Interviewer: The target is a SnoaL-like domain-containing protein from Enterovibrio: MNTAVTEKENRSVVAAYFDALKSSDMTGLALLFDRSALWHQPGRNPFSGDKVGVGRVLAMLSRMQNATNNSYAIKRDGSLMTSGNLVSVPVHTTASSGNLSISMKGTHLFRIDGGYIMEVWLFSEDQKAEDTFWSV

The starting nanobody, numbered sequentially along its chain, is: DVQLVESGGGLVQPGGSLRLSCAASESIISKYRMAWYRQGPGEQRELVAVIRKDGTQEYADSVKGRFTISRDNAKNMVYLLMSNLRPEDTAVYYCNRFPYEPWGQGTQVTVSS

A model of the two together, with the target as the first chain:
Amino acid sequence: MNTAVTEKENRSVVAAYFDALKSSDMTGLALLFDRSALWHQPGRNPFSGDKVGVGRVLAMLSRMQNATNNSYAIKRDGSLMTSGNLVSVPVHTTASSGNLSISMKGTHLFRIDGGYIMEVWLFSEDQKAEDTFWSV
Amino acid sequence: DVQLVESGGGLVQPGGSLRLSCAASESIISKYRMAWYRQGPGEQRELVAVIRKDGTQEYADSVKGRFTISRDNAKNMVYLLMSNLRPEDTAVYYCNRFPYEPWGQGTQVTVSS
């Protein structure tokens, strides 16, 4: 499979990830990940650290929704950009918890192999503010 | 362009069985997750069954124990064996190279007495 076809398919996987989030399609979301996928949650807060396996990734997302009364939302905020098996996506994250809220720009970086999400890194424009929000 | 052509649908009585087939235009069945979806009248398309690249099978709760997904890599075919059919299984059934486009025309399954 040539590089151009593979990169288009990798962008499609990431687009499906955001579509599944938007529609709350948790079964479809889970199918996009390799069972042993590695998710790197940044910062120093209760959610921070490596999540090994799709089950732990979904559990973390569920806990984030519970903590924010289902207000936690991640939306694409720019083009999906590819280089080989990597896809970079500008994102805008919003959430509320009590009287606190965040509206945070960042980037998701995905590593795709064979049509599966294998690894995810998240980058925040202001990690300190994000850590403060999640620590309450 | 990869084309997927579904066939084998029809009219059956409740409790009946059908085997749906999905023919791929290219040798792709072993390279991708292959899925069956269905869309009932006025409903959203829903995932029914998937066979992963490694052969692991997964099913929607509504069809577990009644439907079986399988594949034949040499013939470039995916199958859905449906048993003990119920009126609520009435839908257009689609084969898909998950999660990629395009979708085919589908094959109609109607379960009615």

Designer: All the structures and binding outcomes here are computed rather than measured.

Interviewer: What does the binder mutation R33N do?

Designer: Arg33, in CDR1, hydrogen-bonds to the target backbone at Leu31 and Gly115 and rests against Tyr116. The mutant ranks lower than the starting design, our baseline. It has no reliable pose, but asparagine may be too short to span those contacts.

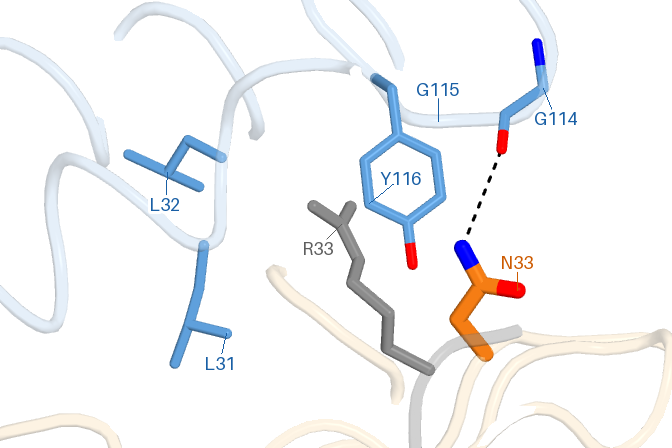
R33N near target Leu31, Gly115 and Tyr116, with the old side chain gray, the new one orange and target residues blue. The close-ups each come from a single predicted structure, whose polar contacts are dashed; the text goes by what most predictions agree on, which may be fewer bonds.

Interviewer: And F98L, in CDR3?

Designer: Phe98 lies against the target's helical residues Gly28, Leu31 and Leu32. Leucine is predicted to impair binding severely, and the pose becomes uncertain. Being hydrophobic is apparently not enough, perhaps because this patch needs a broad ring.

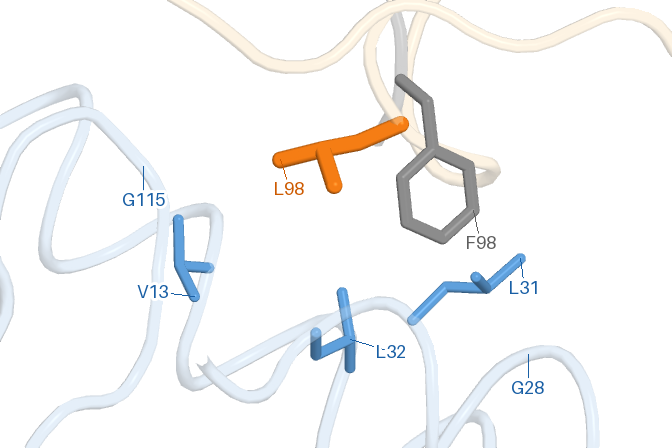
F98L near target Gly28, Leu31 and Leu32.

Interviewer: What about Y32W, in CDR1?

Designer: Tyr32 touches target Glu9 and hydrogen-bonds to it. Tryptophan ranks far lower, with no dependable model of the complex. Its bulkier ring may be hard to accommodate.

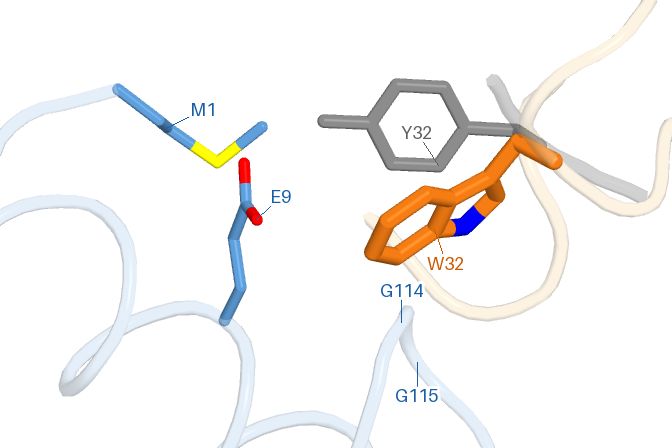
Y32W near target Met1, Glu9 and Gly114.

Interviewer: How does Y100G fare?

Designer: Tyr100, in CDR3, covers Glu9, Ser12 and Val13 along a target helix. The mutant underperforms badly in silico and cannot be placed with confidence. Glycine probably gives up that packing and loosens the loop too.

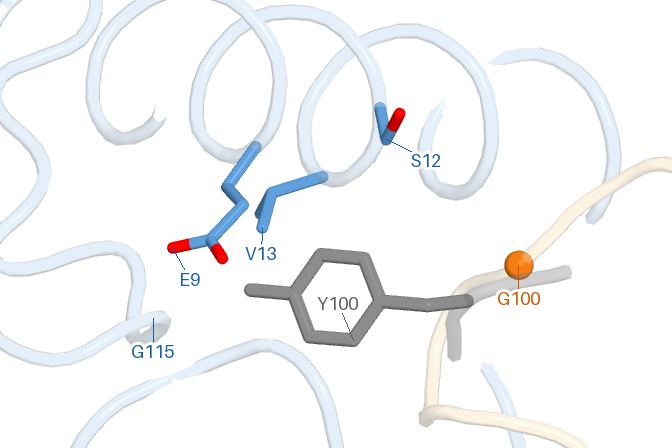
Y100G near target Glu9, Ser12 and Val13.

Interviewer: Back in CDR1, what does R33V do?

Designer: It replaces the arginine that bonds to the backbone of target Leu31 and Gly115 and touches Tyr116. It ranks lower, without a clear pose. Valine is short and its side chain cannot hydrogen-bond, which likely accounts for the loss.

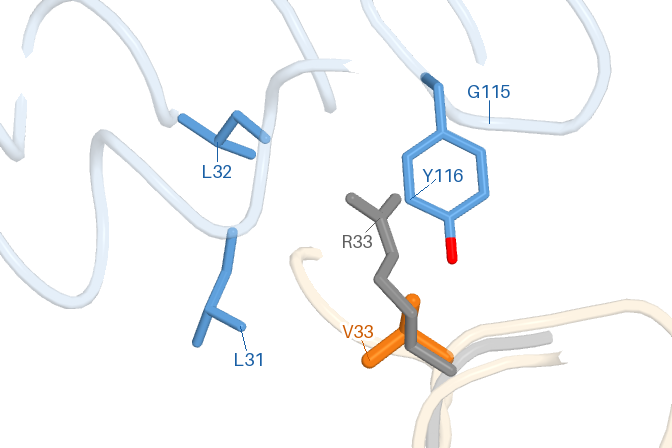
R33V near target Leu31, Gly115 and Tyr116.

Interviewer: And R97S?

Designer: Arg97, in CDR3, forms a salt bridge with target Glu9. Serine is predicted to impair binding greatly. No trustworthy pose emerges, but serine has neither the charge nor the reach for that pairing, which suggests it is an anchor.

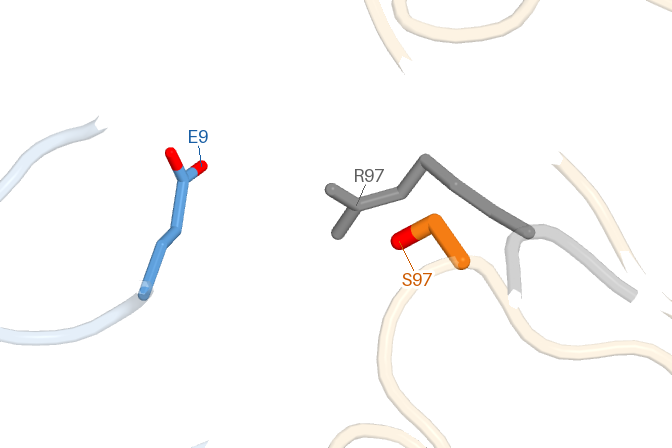
R97S near target Glu9.

Interviewer: What happens with Y32I?

Designer: This removes the tyrosine ring and hydroxyl that meet target Glu9. The mutant ranks far lower, and its placement is unresolved. Isoleucine branches right next to the backbone, which may suit this loop poorly.

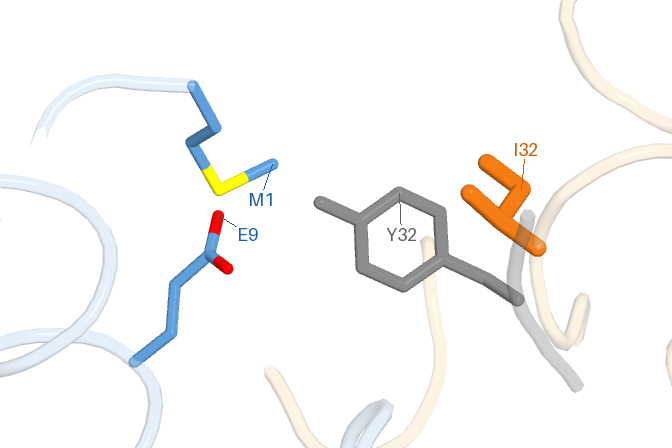
Y32I near target Met1 and Glu9.

Interviewer: What about F98Y?

Designer: It adds a hydroxyl to the ring lying on target Gly28, Leu31 and Leu32. The mutant ranks higher and becomes the baseline. Tyr98 keeps the packing and adds a hydrogen bond to the Gly28 backbone, the likely source of the gain. Elsewhere, binder Arg52 now bonds to the backbone of target Phe33, but also comes near the positive charge of target Arg35.

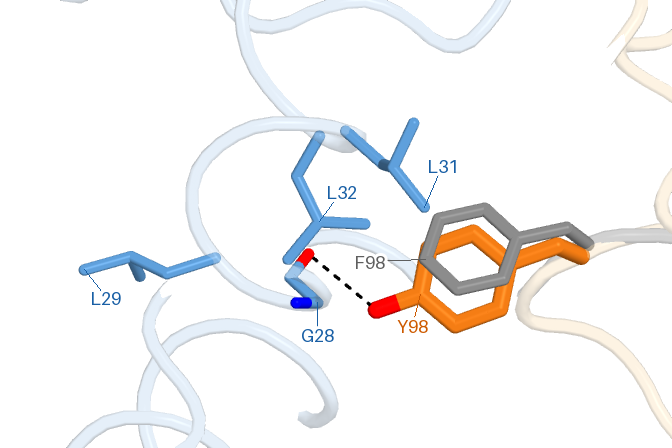
F98Y near target Gly28, Leu31 and Leu32.

Interviewer: Then R52I, in CDR2?

Designer: Besides that bond to Phe33 and its closeness to Arg35, Arg52 leans on target Tyr116. Isoleucine outperforms it in silico and is carried forward. Ile52 only grazes target Leu31 and Tyr116, but binder Asp54 gains a salt bridge with target Arg35. Binder Arg33 also settles against target Leu31 and Leu32, while binder Leu47 leaves Leu31. Removing a positive charge plausibly relieves repulsion and lets Arg35 pair with the aspartate.

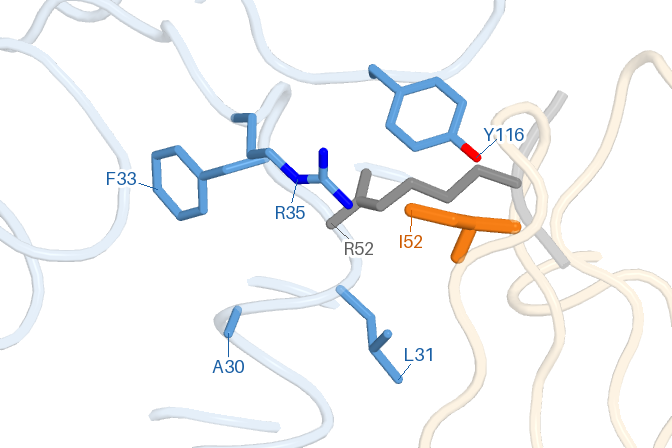
R52I near target Phe33, Arg35 and Tyr116.

Interviewer: What does R33P do?

Designer: Arg33 now touches target Leu31, Leu32 and Tyr116, and still bonds to the backbone of Leu31 and Gly115. Proline ranks lower and is dropped. Of those contacts it keeps only Tyr116. Other contacts shift both ways: binder Glu58 reaches target Thr27, for example, while binder Tyr98 and Tyr100 lose packing against target Gly28 and Val13, respectively. As with asparagine and valine, the cause seems to be the loss of a long hydrogen-bond donor.

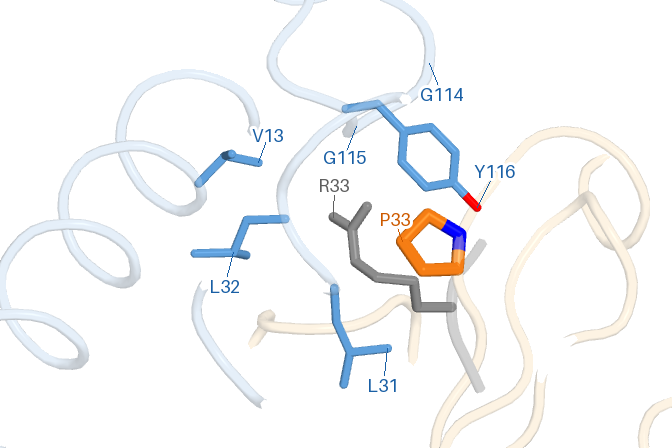
R33P near target Leu31, Leu32, Gly115 and Tyr116.

Interviewer: And K31N?

Designer: Binder Lys31, in CDR1, just brushes target Gly114 and Tyr116. The ranking is essentially unchanged, so the baseline keeps lysine. Asparagine makes the same glancing contacts, suggesting that neither contributes much.

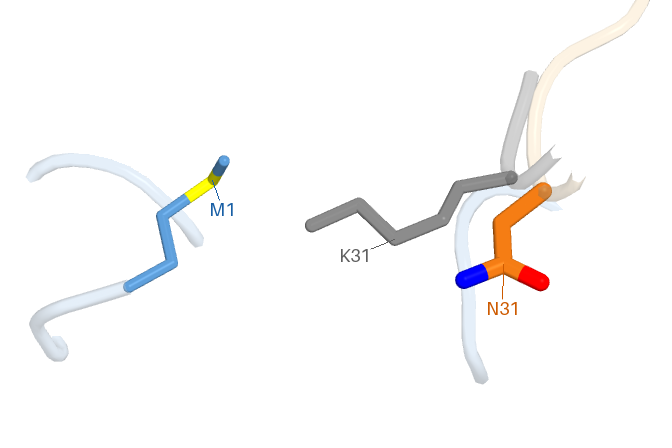
K31N near target Met1.

Interviewer: How about K53R, in CDR2?

Designer: Lys53 rests on target Tyr116 and hydrogen-bonds to it through its own backbone. Arginine is predicted to improve binding and joins the baseline. It retains those contacts, adding a salt bridge with target Asp34 and a hydrogen bond to the backbone of target Asp113. The charge is the same, so the benefit probably comes from the reach and extra donors of the guanidinium group.

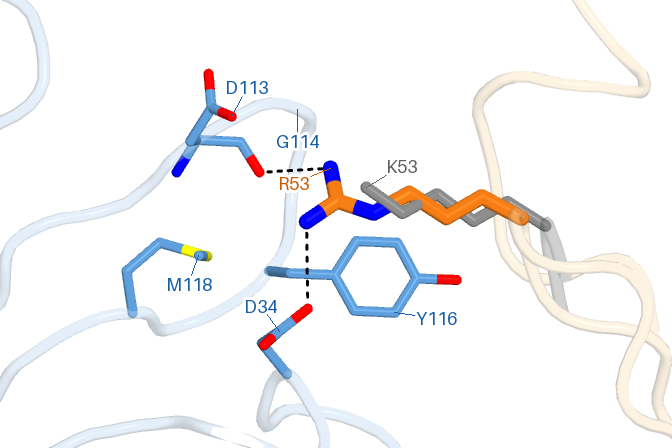
K53R near target Asp34, Asp113 and Tyr116.

Interviewer: What does the reversion I52R do on this baseline?

Designer: Ile52 has only faint contact with target Leu31 and Tyr116. Arginine underperforms in silico, so isoleucine stays. Arg52 bonds to the target backbone at Ala30 and Phe33 and touches Leu31, Arg35 and Tyr116, but it puts like charges together. Binder Asp54 and Thr56 lose their salt bridge and hydrogen bond to Arg35, and binder Arg33 leaves target Leu32. Those costs appear to outweigh the added contacts.

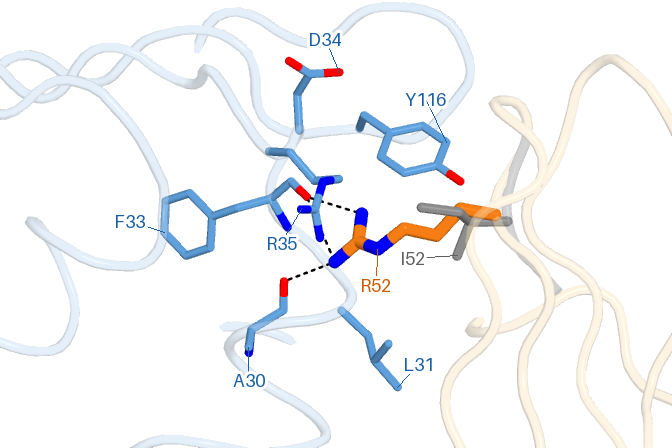
I52R near target Ala30, Phe33 and Arg35.

Interviewer: And Y32N?

Designer: Tyr32 still sits against target Glu9 and hydrogen-bonds to it. Asparagine ranks higher and is kept. Asn32 merely skims target Tyr116, so the contacts don't explain the gain. A small polar residue may suit the loop better than tryptophan or isoleucine, though those mutants come from an earlier baseline.

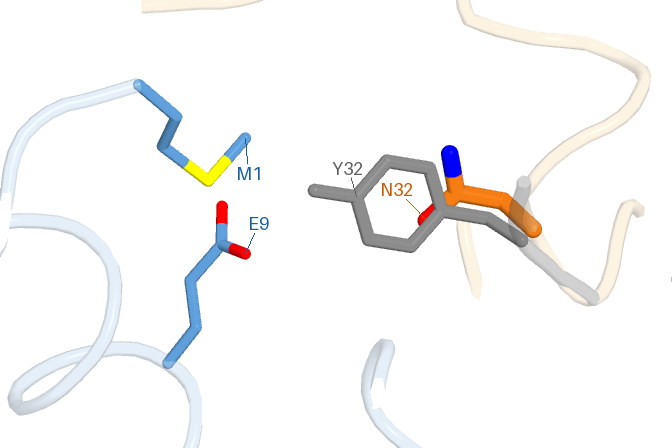
Y32N near target Met1 and Glu9.

Interviewer: What about Y98S?

Designer: Tyr98 covers target Gly28, Leu31 and Leu32 and bonds to the Gly28 backbone. Serine ranks far lower and is not kept. The pose is uncertain, but a hydroxyl seems of little use without the ring that positions it and covers the leucines.

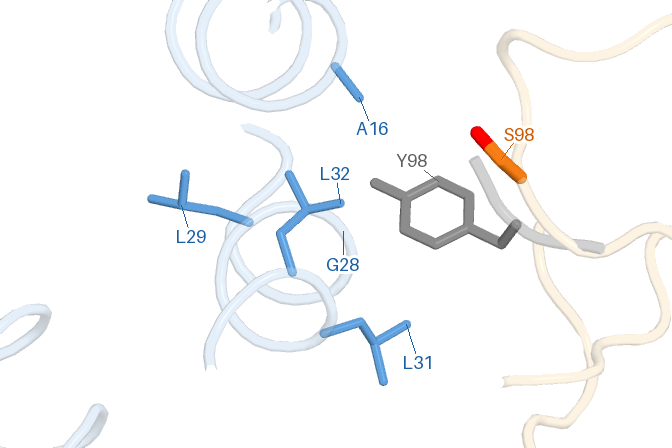
Y98S, laid onto the earlier design's pose, near target Gly28, Leu31 and Leu32.

Interviewer: And I52R with Asn32 in place?

Designer: Here Ile52 lightly touches target Leu31, Arg35 and Tyr116. The mutation is predicted to impair binding. Arg52 bonds to the backbone of target Phe33 and again sits near Arg35, while binder Thr56 gains packing against Arg35. The Asp54 salt bridge is not lost this time, which points to charge repulsion as the common problem.

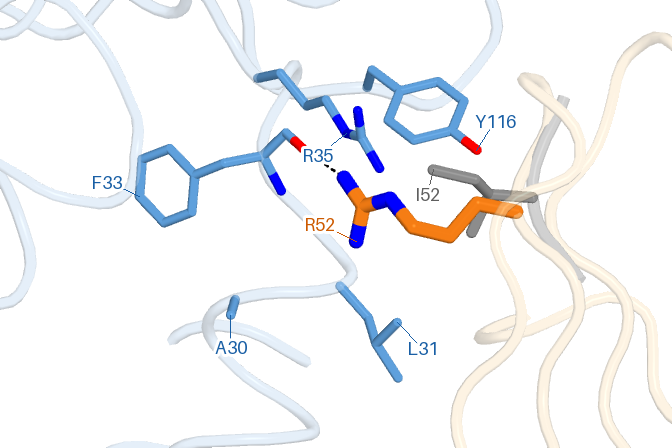
I52R near target Phe33, Arg35 and Tyr116.

Interviewer: Which design is best overall?

Designer: The one carrying Y32N+R52I+K53R+F98Y ranks far higher than the start and has a confidently predicted interface. Its sequence is: DVQLVESGGGLVQPGGSLRLSCAASESIISKNRMAWYRQGPGEQRELVAVIIRDGTQEYADSVKGRFTISRDNAKNMVYLLMSNLRPEDTAVYYCNRYPYEPWGQGTQVTVSS

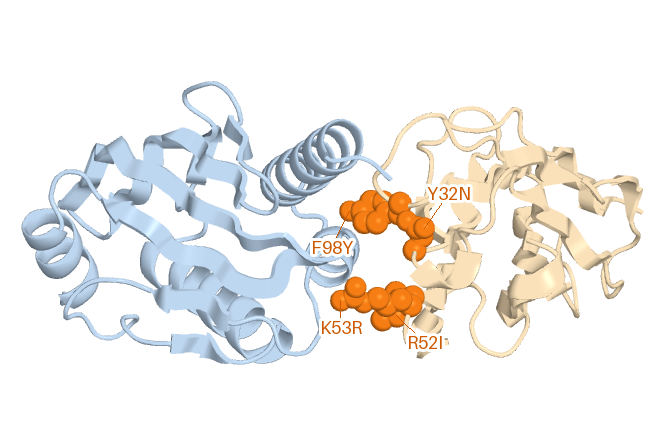
The final complex, with the target pale blue, the binder pale orange and side chains that differ from the start as orange spheres.

Interviewer: So what does this target want from a binder?

Designer: The predictions favor a CDR3 that covers the target's helices. Tyr98 supplies a ring for target Leu31 and Leu32 and a hydroxyl for the Gly28 backbone. Tyr100 lies over target Glu9, Ser12 and Val13, and Arg97 pairs with Glu9. Binder Pro99 and Val50 add hydrophobic contacts, though no mutant tests them.

In the other loops, they favor long hydrogen-bond donors: Arg33 for the backbone of target Leu31 and Gly115, and Arg53 for target Asp34 and the Asp113 backbone. Target Arg35 is best met by acidic and polar partners, binder Asp54 and Thr56, with an uncharged residue such as isoleucine at 52. Binder position 32 does best with asparagine, for unclear reasons, while 31 accepts lysine or asparagine.

They disfavor a positive charge at binder position 52, tryptophan or isoleucine at 32, shorter replacements for Arg33 or Arg97, and losing the ring at 98 or 100.